# Designing a nanobody against a PqqD family chaperone

The target was a PqqD family peptide modification chaperone from Rathayibacter.

Target sequence: MWQYSGDVAFVESAESVYCLSLIDPQGRVVLLEGSGAEIWRALPERSTEDVIARMESIVGTDVHGLQNAVSVFVEHLHALGFIVEV

Starting nanobody, numbered sequentially along the chain: QVQLVESGGGLVQAGGSLRLSCAASGSTSSIDFMGWYRQAPGKERELVAAIRRPFSMKYYADSVKGRFTISRDNAKNTVYLQMNSLKPEDTAVYYCAAEDKETGETYWGQGTQVTVSS

Co-folded model of the target and the binder:
């Protein structure tokens, strides 16, 4: 089950999400758009499987490679320190 | 096994704009991260902007956010950097980079010079 990290700051602007690690000395800004922003919003209190199911309900179950794409994206957010598994 | 060709560099006055292009060819199916680094004389290479797939995760250096926009044309395996409101401190050699998710290898372009005069 995922939660936002206590070390992430984020703001929404239009349909996008801007994320920044509060502890990363590089200070990189990460912009999430489209389905990436939808996944970000869905993550709190959900497992990766629950996020996949939500994305399938939005875009349909016949989208090629959706499960793997969601899993990879979630792992990128975890590697950035933006989310933690609880 | 991946070749990167940059174009679009040049000389521009402060406040001007340039658009960089980087076309990828070869074994590109595993390339999920593409972007731009820059290196000014006597400085370390720094990330400027990048796109990671899936779902369009875009990275920007804080110094260029709001001025530079990265985009990708997946059909052409080409990444673009639109650079607006250019400043003299943006003067550098800009290198395209691509990362292969399967091997972890990073491929680099030859570099293109961007010079911003005051």
């Amino acid at each position: 089950m995922w939660q936002y990290s206590g070390d992430v700051a984020f703001v929404e602007s239009a349909e996008s999400v801007y994320c920044l690690s509060l502890i990363d000395p590089q200070g990189r800004v990460v912009l999430l758009e489209g389905s990436g922003a939808e996944i970000w919003r869905a993550l709190p209190e959900r497992s990766t499987e629950d996020v996949i199911a939500r994305m399938e309900s939005i875009v349909g179950t016949d989208v090629h490679g959706l499960q793997n794409a969601v899993s990879v994206f979630v792992e990128h957010l975890h590697a950035l320190g933006f989310i933690v598994e609880v | 096994q991946v070749q990167l060709v940059e174009s679009g560099g040049g000389l521009v006055q402060a406040g001007g704009s340039l658009r960089l292009s980087c076309a990828a060819s070869g074994s590109t199916s595993s390339i999920d991260f593409m972007g731009w680094y820059r290196q000014a004389p006597g400085k370390e290479r720094e990330l400027v902007a990048a796109i990671r797939r899936p779902f369009s995760m875009k990275y920007y250096a804080d110094s260029v956010k709001g001025r530079f926009t990265i985009s990708r044309d997946n059909a052409k395996n080409t990444v673009y950097l639109q650079m607006n409101s250019l400043k003299p401190e943006d003067t550098a050699v800009y290198y395209c980079a691509a990362e292969d998710k399967e091997t972890g290898e990073t491929y680099w372009g030859q570099g293109t010079q961007v010079t911003v005069s005051s």

Nothing here rests on a binding experiment: every structure and every outcome is a computed prediction.

## CDR1 and the CDR2 strand

Step 1 made the replacement F33L in the binder's CDR1, and the variant underperformed the starting design in silico. Neither phenylalanine nor leucine held a steady contact with the target, so the contacts did not explain the decline. The starting design remained the running best.

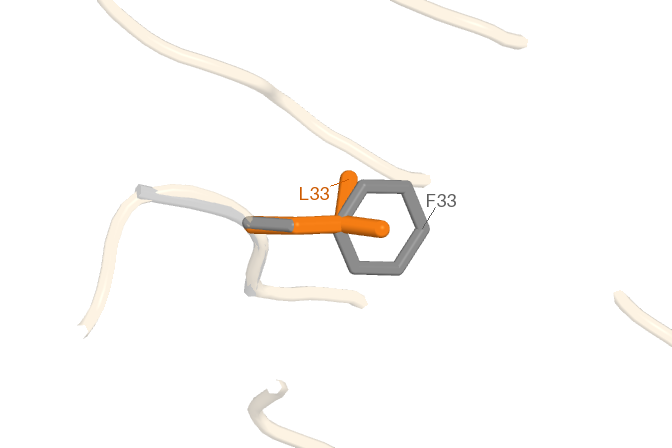
Close-up of binder F33L, with the old side chain gray and the new one orange; target residues, blue in these views, are too distant to appear here. Dashes in these pictures mark polar contacts in a single prediction; the text counts only contacts that most of the models share.

Step 2 combined F33L with Y59E in CDR2, and predicted affinity was higher than for the starting design. Binder position 33 still had no steady partner. At position 59, tyrosine had rested against the target's V30 and L80, whereas glutamate lay along the target's R28 and formed a salt bridge with it. Because F33L alone had been unfavorable, the comparison pointed to Y59E as the source of the gain, probably through the pairing of opposite charges. Both replacements were carried forward.

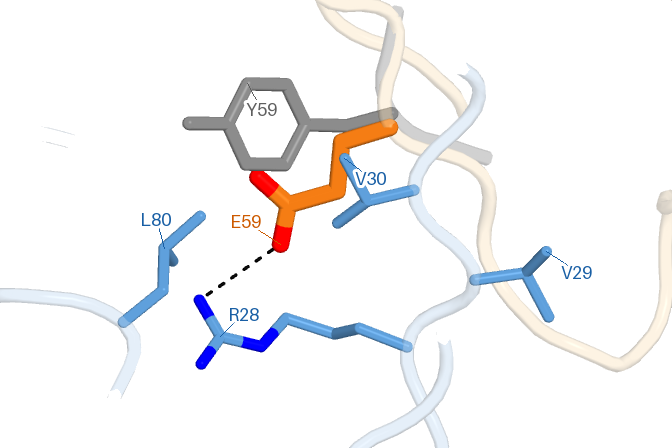
Binder Y59E beside target residues R28, V29, V30 and L80.

## The CDR3 and CDR2 loops

Step 3 introduced E102D in CDR3 and left predicted affinity essentially unchanged. The replacement shortened the side chain by one methylene group while keeping its negative charge, and neither acid engaged the target steadily in this design. It was not kept.

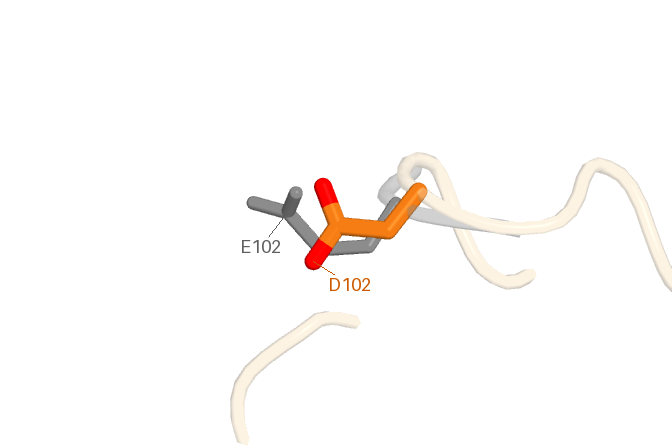
Binder E102D, with no target residue near enough to be drawn.

Step 4 paired P54F with E59L, and the result outperformed the running best in silico. The binder's P54 had touched the target's A69 and V72, while F54 touched only A69. Leucine at binder position 59 gave up the salt bridge but stayed against the target's R28 and also reached V30 and L80, a nonpolar patch suited to an aliphatic side chain.

Other contacts shifted too. The binder's L33 now met the target's H76, and the binder's R52 gained a hydrogen bond to that histidine and a contact with the target's V72. Meanwhile, binder K58 stopped packing against target E33, and binder Y60 against target L31. Removing the proline may have let the loop settle differently on the target's helix, but neither replacement could be credited alone. The running best now carried L33, F54 and L59.

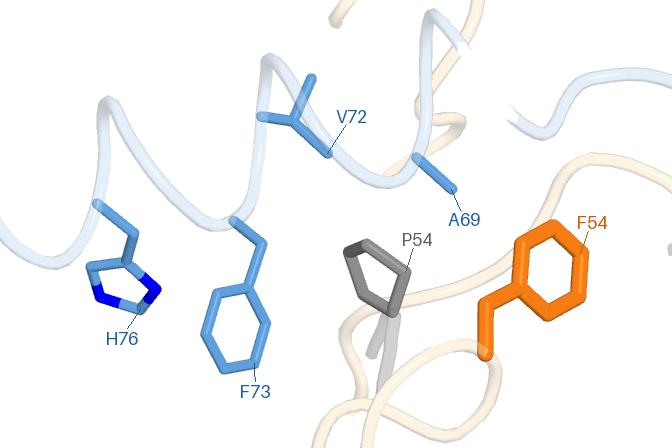
Binder P54F beside target residues A69, V72, F73 and H76.

## CDR2 between the target's strand and helix

Step 5 tried K58I with L59W, and predicted affinity was far lower. The binder's K58 had shared a backbone hydrogen bond with the target's L31, lain against that residue and formed a salt bridge with the target's E33. Isoleucine could not supply the charge, and tryptophan may have been too large for the patch that leucine occupied. The variant could not be placed reliably on the target, so both explanations remained inferences, and the pair was discarded.

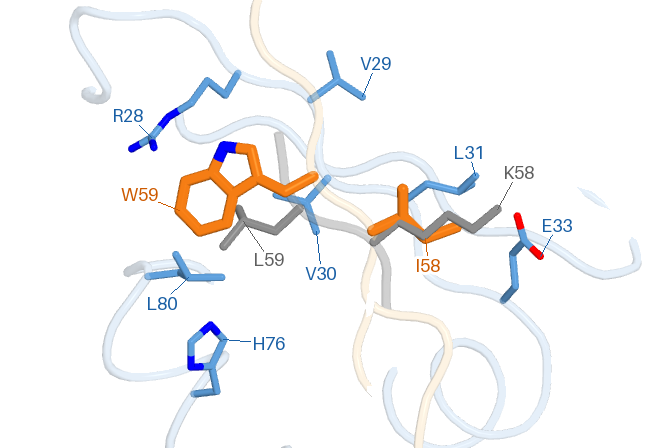
Binder K58I and L59W with target residues R28 to L31, E33, H76 and L80.

In step 6, R52P together with E102W underperformed severely in silico. In the running best, binder R52 contacted the target's V72 and H76, and binder E102 by now lay against the target's N68. No dependable model of the new complex emerged. Proline would remove arginine's hydrogen bond and constrain the backbone, while tryptophan would put a bulky ring near a polar partner. Either could have been responsible, and neither was kept.

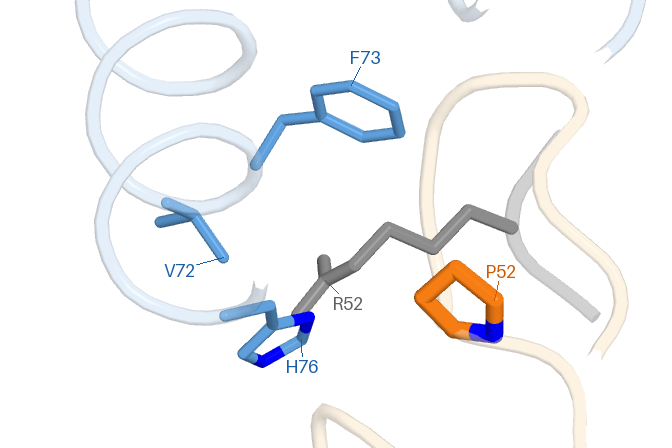
Binder R52P beside target residues V72, F73 and H76.

Step 7 made the single replacement L59Y, which lowered predicted affinity sharply. Leucine had fitted against the target's R28, V30 and L80, but with tyrosine the binding arrangement became uncertain. Tyrosine had contacted two of those residues in the starting design, so it was not inherently excluded from the site. More likely, the larger ring suited it poorly once the binder carried L33 and F54. Leucine stayed.

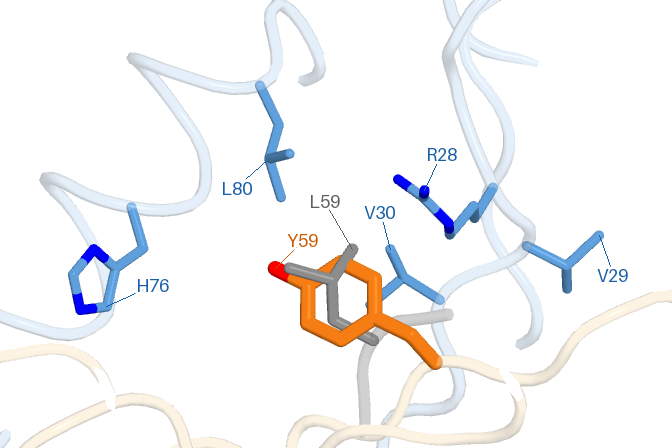
Binder L59Y among target residues R28, V29, V30, H76 and L80.

Step 8 combined R52A and K58R, and the variant underperformed the running best in silico by a wide margin. Its position on the target was unresolved. Alanine could not reproduce the side-chain hydrogen bond from binder R52 to target H76. Arginine at position 58 preserved the charge that had paired with the target's E33, though in a longer, broader form. Losing R52 was the more drastic chemical change, but the step did not separate the two, and both were dropped.

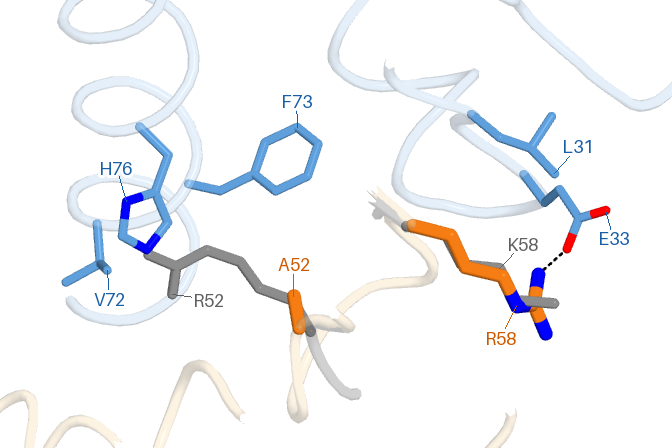
Binder R52A and K58R with target residues L31, E33, V72, F73 and H76.

With L59P in step 9, predicted affinity was much lower. The leucine's contacts with the target's R28, V30 and L80 gave way to a complex too uncertain to interpret. Position 59 lay between binder K58 and Y60, whose backbones bonded to the target's L31 and V29. Proline fits poorly within paired strands, so it may have disturbed that pairing as well as the side-chain packing. The running best was unchanged.

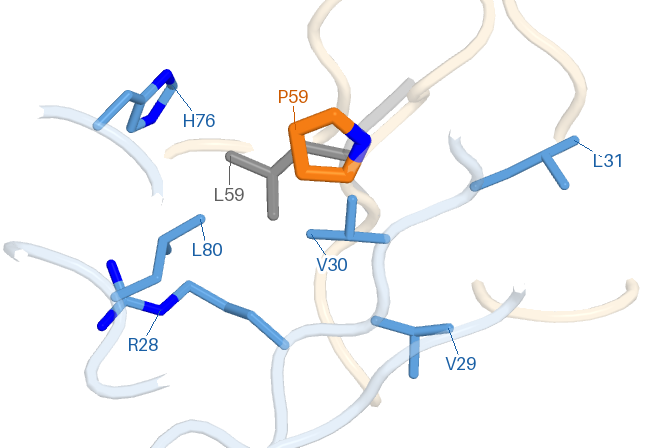
Binder L59P, superimposed on the earlier design's pose, with target residues R28 to L31, H76 and L80.

Step 10 joined S56D to L59Y, and the pair underperformed badly in silico. The binder's S56 had sat against the target's E33 and hydrogen-bonded to it, while the variant had no well-defined placement. An aspartate there might be repelled by the glutamate. However, L59Y had caused a large loss by itself, so the cost of S56D was unknown. Neither was retained.

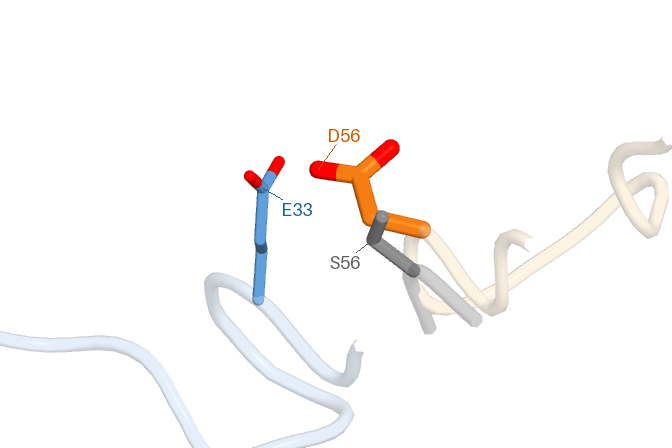
Binder S56D next to target residue E33.

Step 11 tested F54I with S56A, giving far lower predicted affinity. Isoleucine put a branched side chain in place of the ring that touched the target's A69, and alanine removed a hydroxyl suited to bonding with the target's E33. Without a trustworthy structure, the loss could not be traced to either replacement, and both were set aside.

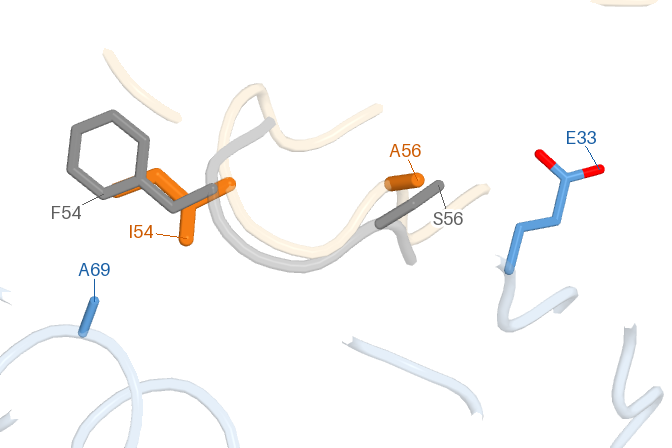
Binder F54I and S56A with target residues E33 and A69.

## The surface around the target's H76

Step 12 restored the binder's original phenylalanine through L33F, and this variant greatly underperformed in silico. Leucine had leaned on the target's H76, whereas with phenylalanine the nanobody could not be positioned with confidence. The preference was the reverse of that in step 1, where neither residue had a steady contact. A reasonable inference was that leucine became valuable in the altered interface, where position 33 met the target and its shape mattered more. L33 was kept.

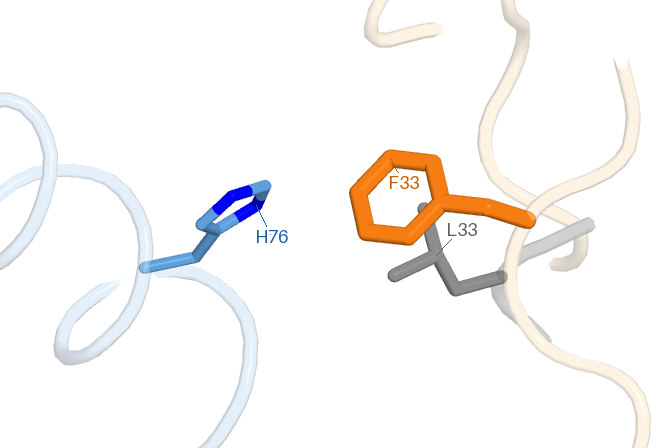
Binder L33F next to target residue H76.

Step 13 brought in F54K and M57A, and predicted affinity fell steeply. The binder's M57 had nestled among the target's L32, F73, H76 and L77, spanning strand and helix, and binder F54 had covered the target's A69. Alanine would leave much of the methionine's space empty, and lysine would bring charge to a nonpolar surface. Both were plausible causes, but the modelled complex was too doubtful to distinguish them. The running best stood.

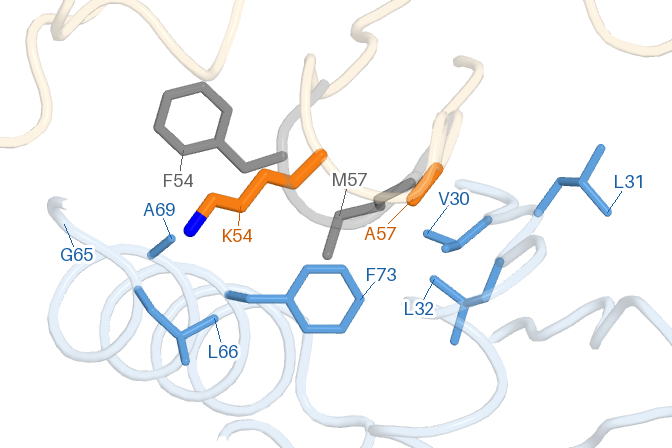
Binder F54K and M57A, superimposed on the earlier design's pose, with target residues including V30, L32, L66, A69 and F73.

In step 14, R52L plus L59A gave a predicted affinity far below that of the running best. No reliable new contacts could be assigned. Leucine at position 52 offered bulk but no side-chain hydrogen bond for the target's H76, and alanine at 59 was probably too short to span the target's R28, V30 and L80. The pair was rejected. As in steps 6 and 8, a second replacement obscured how much R52 itself contributed.

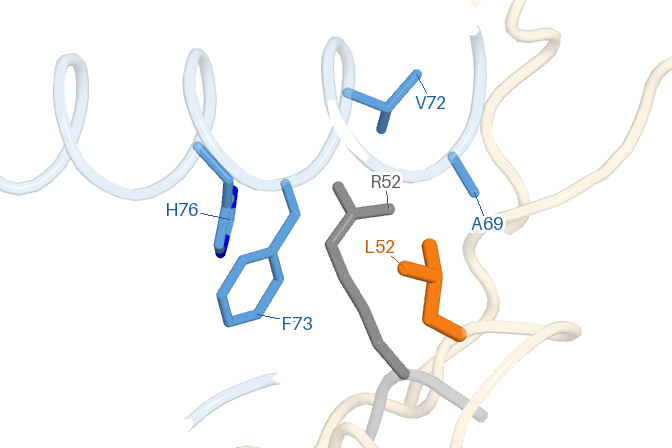
Binder R52L beside target residues A69, V72, F73 and H76.

## The tip of CDR2

Step 15 made F54G alone, and it underperformed heavily in silico. Phenylalanine's only steady partner had been the target's A69, yet the glycine variant had no settled position on the target. That modest contact hardly explained so large a loss; glycine may also have loosened the loop presenting the neighboring F55. F54 remained.

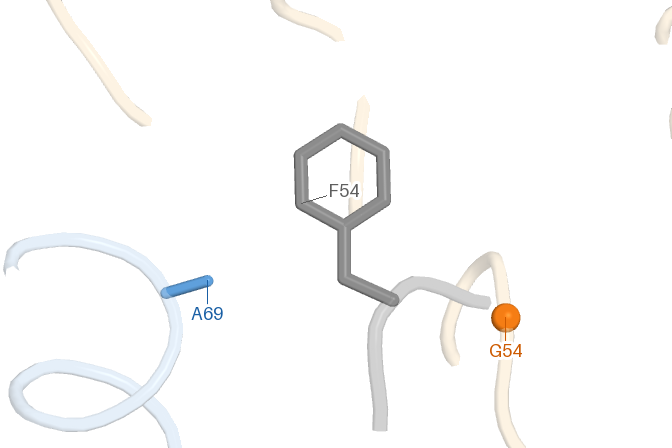
Binder F54G, superimposed on the earlier design's pose, near target residue A69.

After S56F in step 16, predicted affinity was again far lower. Serine had approached the target's E33 closely enough for their backbones to hydrogen-bond. The variant's contacts could not be established, but a large nonpolar ring would lack the hydroxyl and could crowd this close, polar junction. Serine was retained.

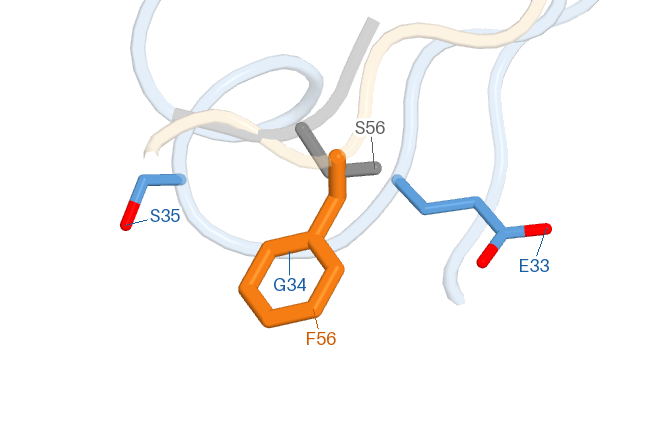
Binder S56F beside target residues E33, G34 and S35.

Step 17 combined S56A with L59Y and strongly underperformed the running best in silico. Here the new contacts could be read. Binder A56 only grazed the target's L31, L32 and E33, without serine's hydrogen bonds, and binder Y59 met the target's R28 and V30 but missed L80. Binder L33 lost the target's H76, while binder R52 lost its hydrogen bond to that histidine and its contact with the target's V72.

A new hydrogen bond from binder D32 to target H76 did not compensate, nor did packing of binder L47 and K58 against target R28 and E33, respectively. The pattern suggested a shift across the interface, although the share due to S56A was unclear. Neither replacement was adopted.

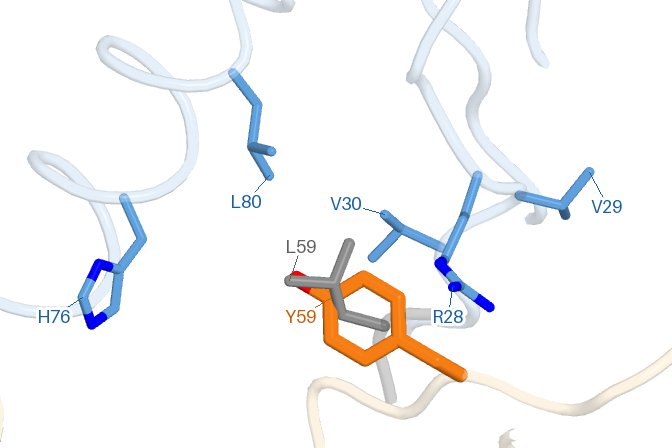
Binder L59Y with target residues R28, V29, V30, H76 and L80.

## CDR3 and CDR1 along the target's helix

Step 18 returned to E102D, which outperformed the running best in silico. Glutamate had simply rested against the target's N68, while the shorter aspartate formed a hydrogen bond with it. A hydrogen bond between binder S56 and target E33 was lost, evidently at a tolerable cost. The same replacement had been neutral in step 3, when position 102 had no steady partner, so its benefit probably depended on CDR3 lying within reach of the helix. D102 joined the running best.

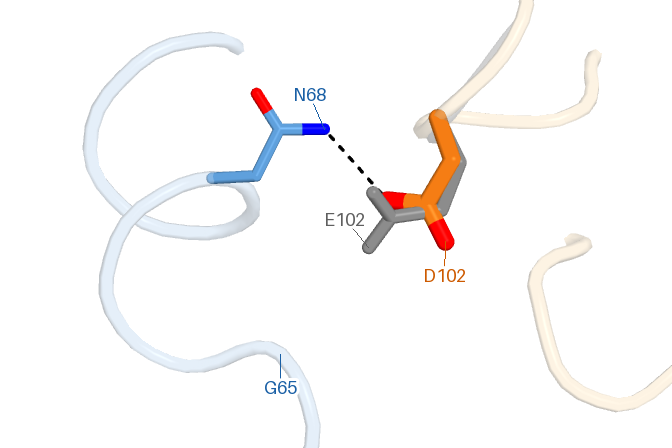
Binder E102D beside target residues G65 and N68.

Step 19 placed D32M in CDR1, and predicted affinity was much lower. Aspartate had only brushed the target's V72, and the methionine variant gave no convincing complex, so direct contacts did not account for the loss. The aspartate may have supported the shape of the binder's own loops. It was left in place.

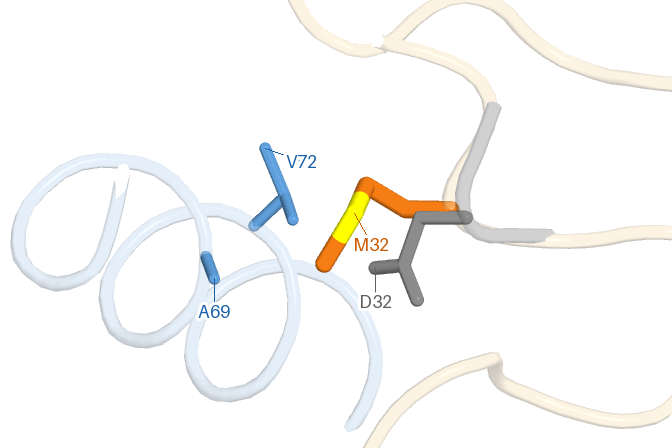
Binder D32M, superimposed on the earlier design's pose, near target residues A69 and V72.

## The interface as a whole

The best design overall came from step 18. It differed from the start by F33L, P54F, Y59L and E102D, far outperformed it in silico, and had a confidently modelled interface.

Final sequence: QVQLVESGGGLVQAGGSLRLSCAASGSTSSIDLMGWYRQAPGKERELVAAIRRFFSMKLYADSVKGRFTISRDNAKNTVYLQMNSLKPEDTAVYYCAAEDKDTGETYWGQGTQVTVSS

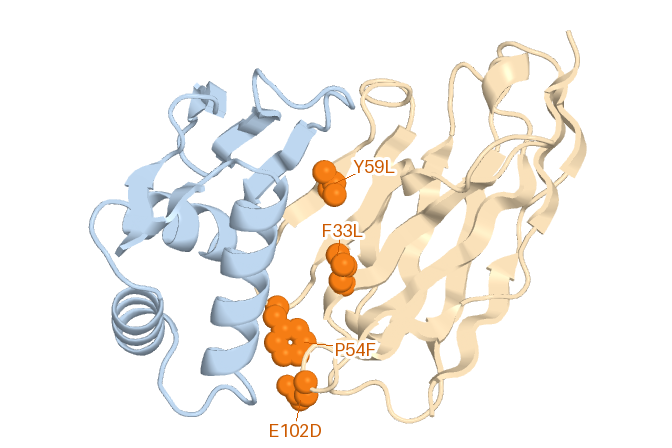
The whole final complex, with the target pale blue, the binder pale orange and the side chains that differ from the start as orange spheres.

The predictions favored a binder whose CDR2 paired with the target's strand and presented nonpolar side chains to its helices. Binder K58 and Y60 supplied backbone hydrogen bonds to target L31 and V29. Binder F55, which was never varied, sat among the target's S35, I39, M55, L66, A69, V70 and F73, and binder M57 filled the neighboring site. Around this core, the preferred residues were phenylalanine at 54 and a medium-sized aliphatic leucine at 59.

Along the target's helix, the models favored leucine at binder position 33 and a hydrogen-bonding arginine at 52, both against target H76. In CDR3, K101 and a short acid at 102 bonded to target N68. Small polar residues were preferred at binder positions 32 and 56.

The predictions argued against glycine at 54, a bulky ring at 56, methionine at 32 and, once this interface had formed, phenylalanine at 33 or tyrosine or proline at 59. Replacing R52, M57 or K58 also looked risky, although each was changed only alongside another residue.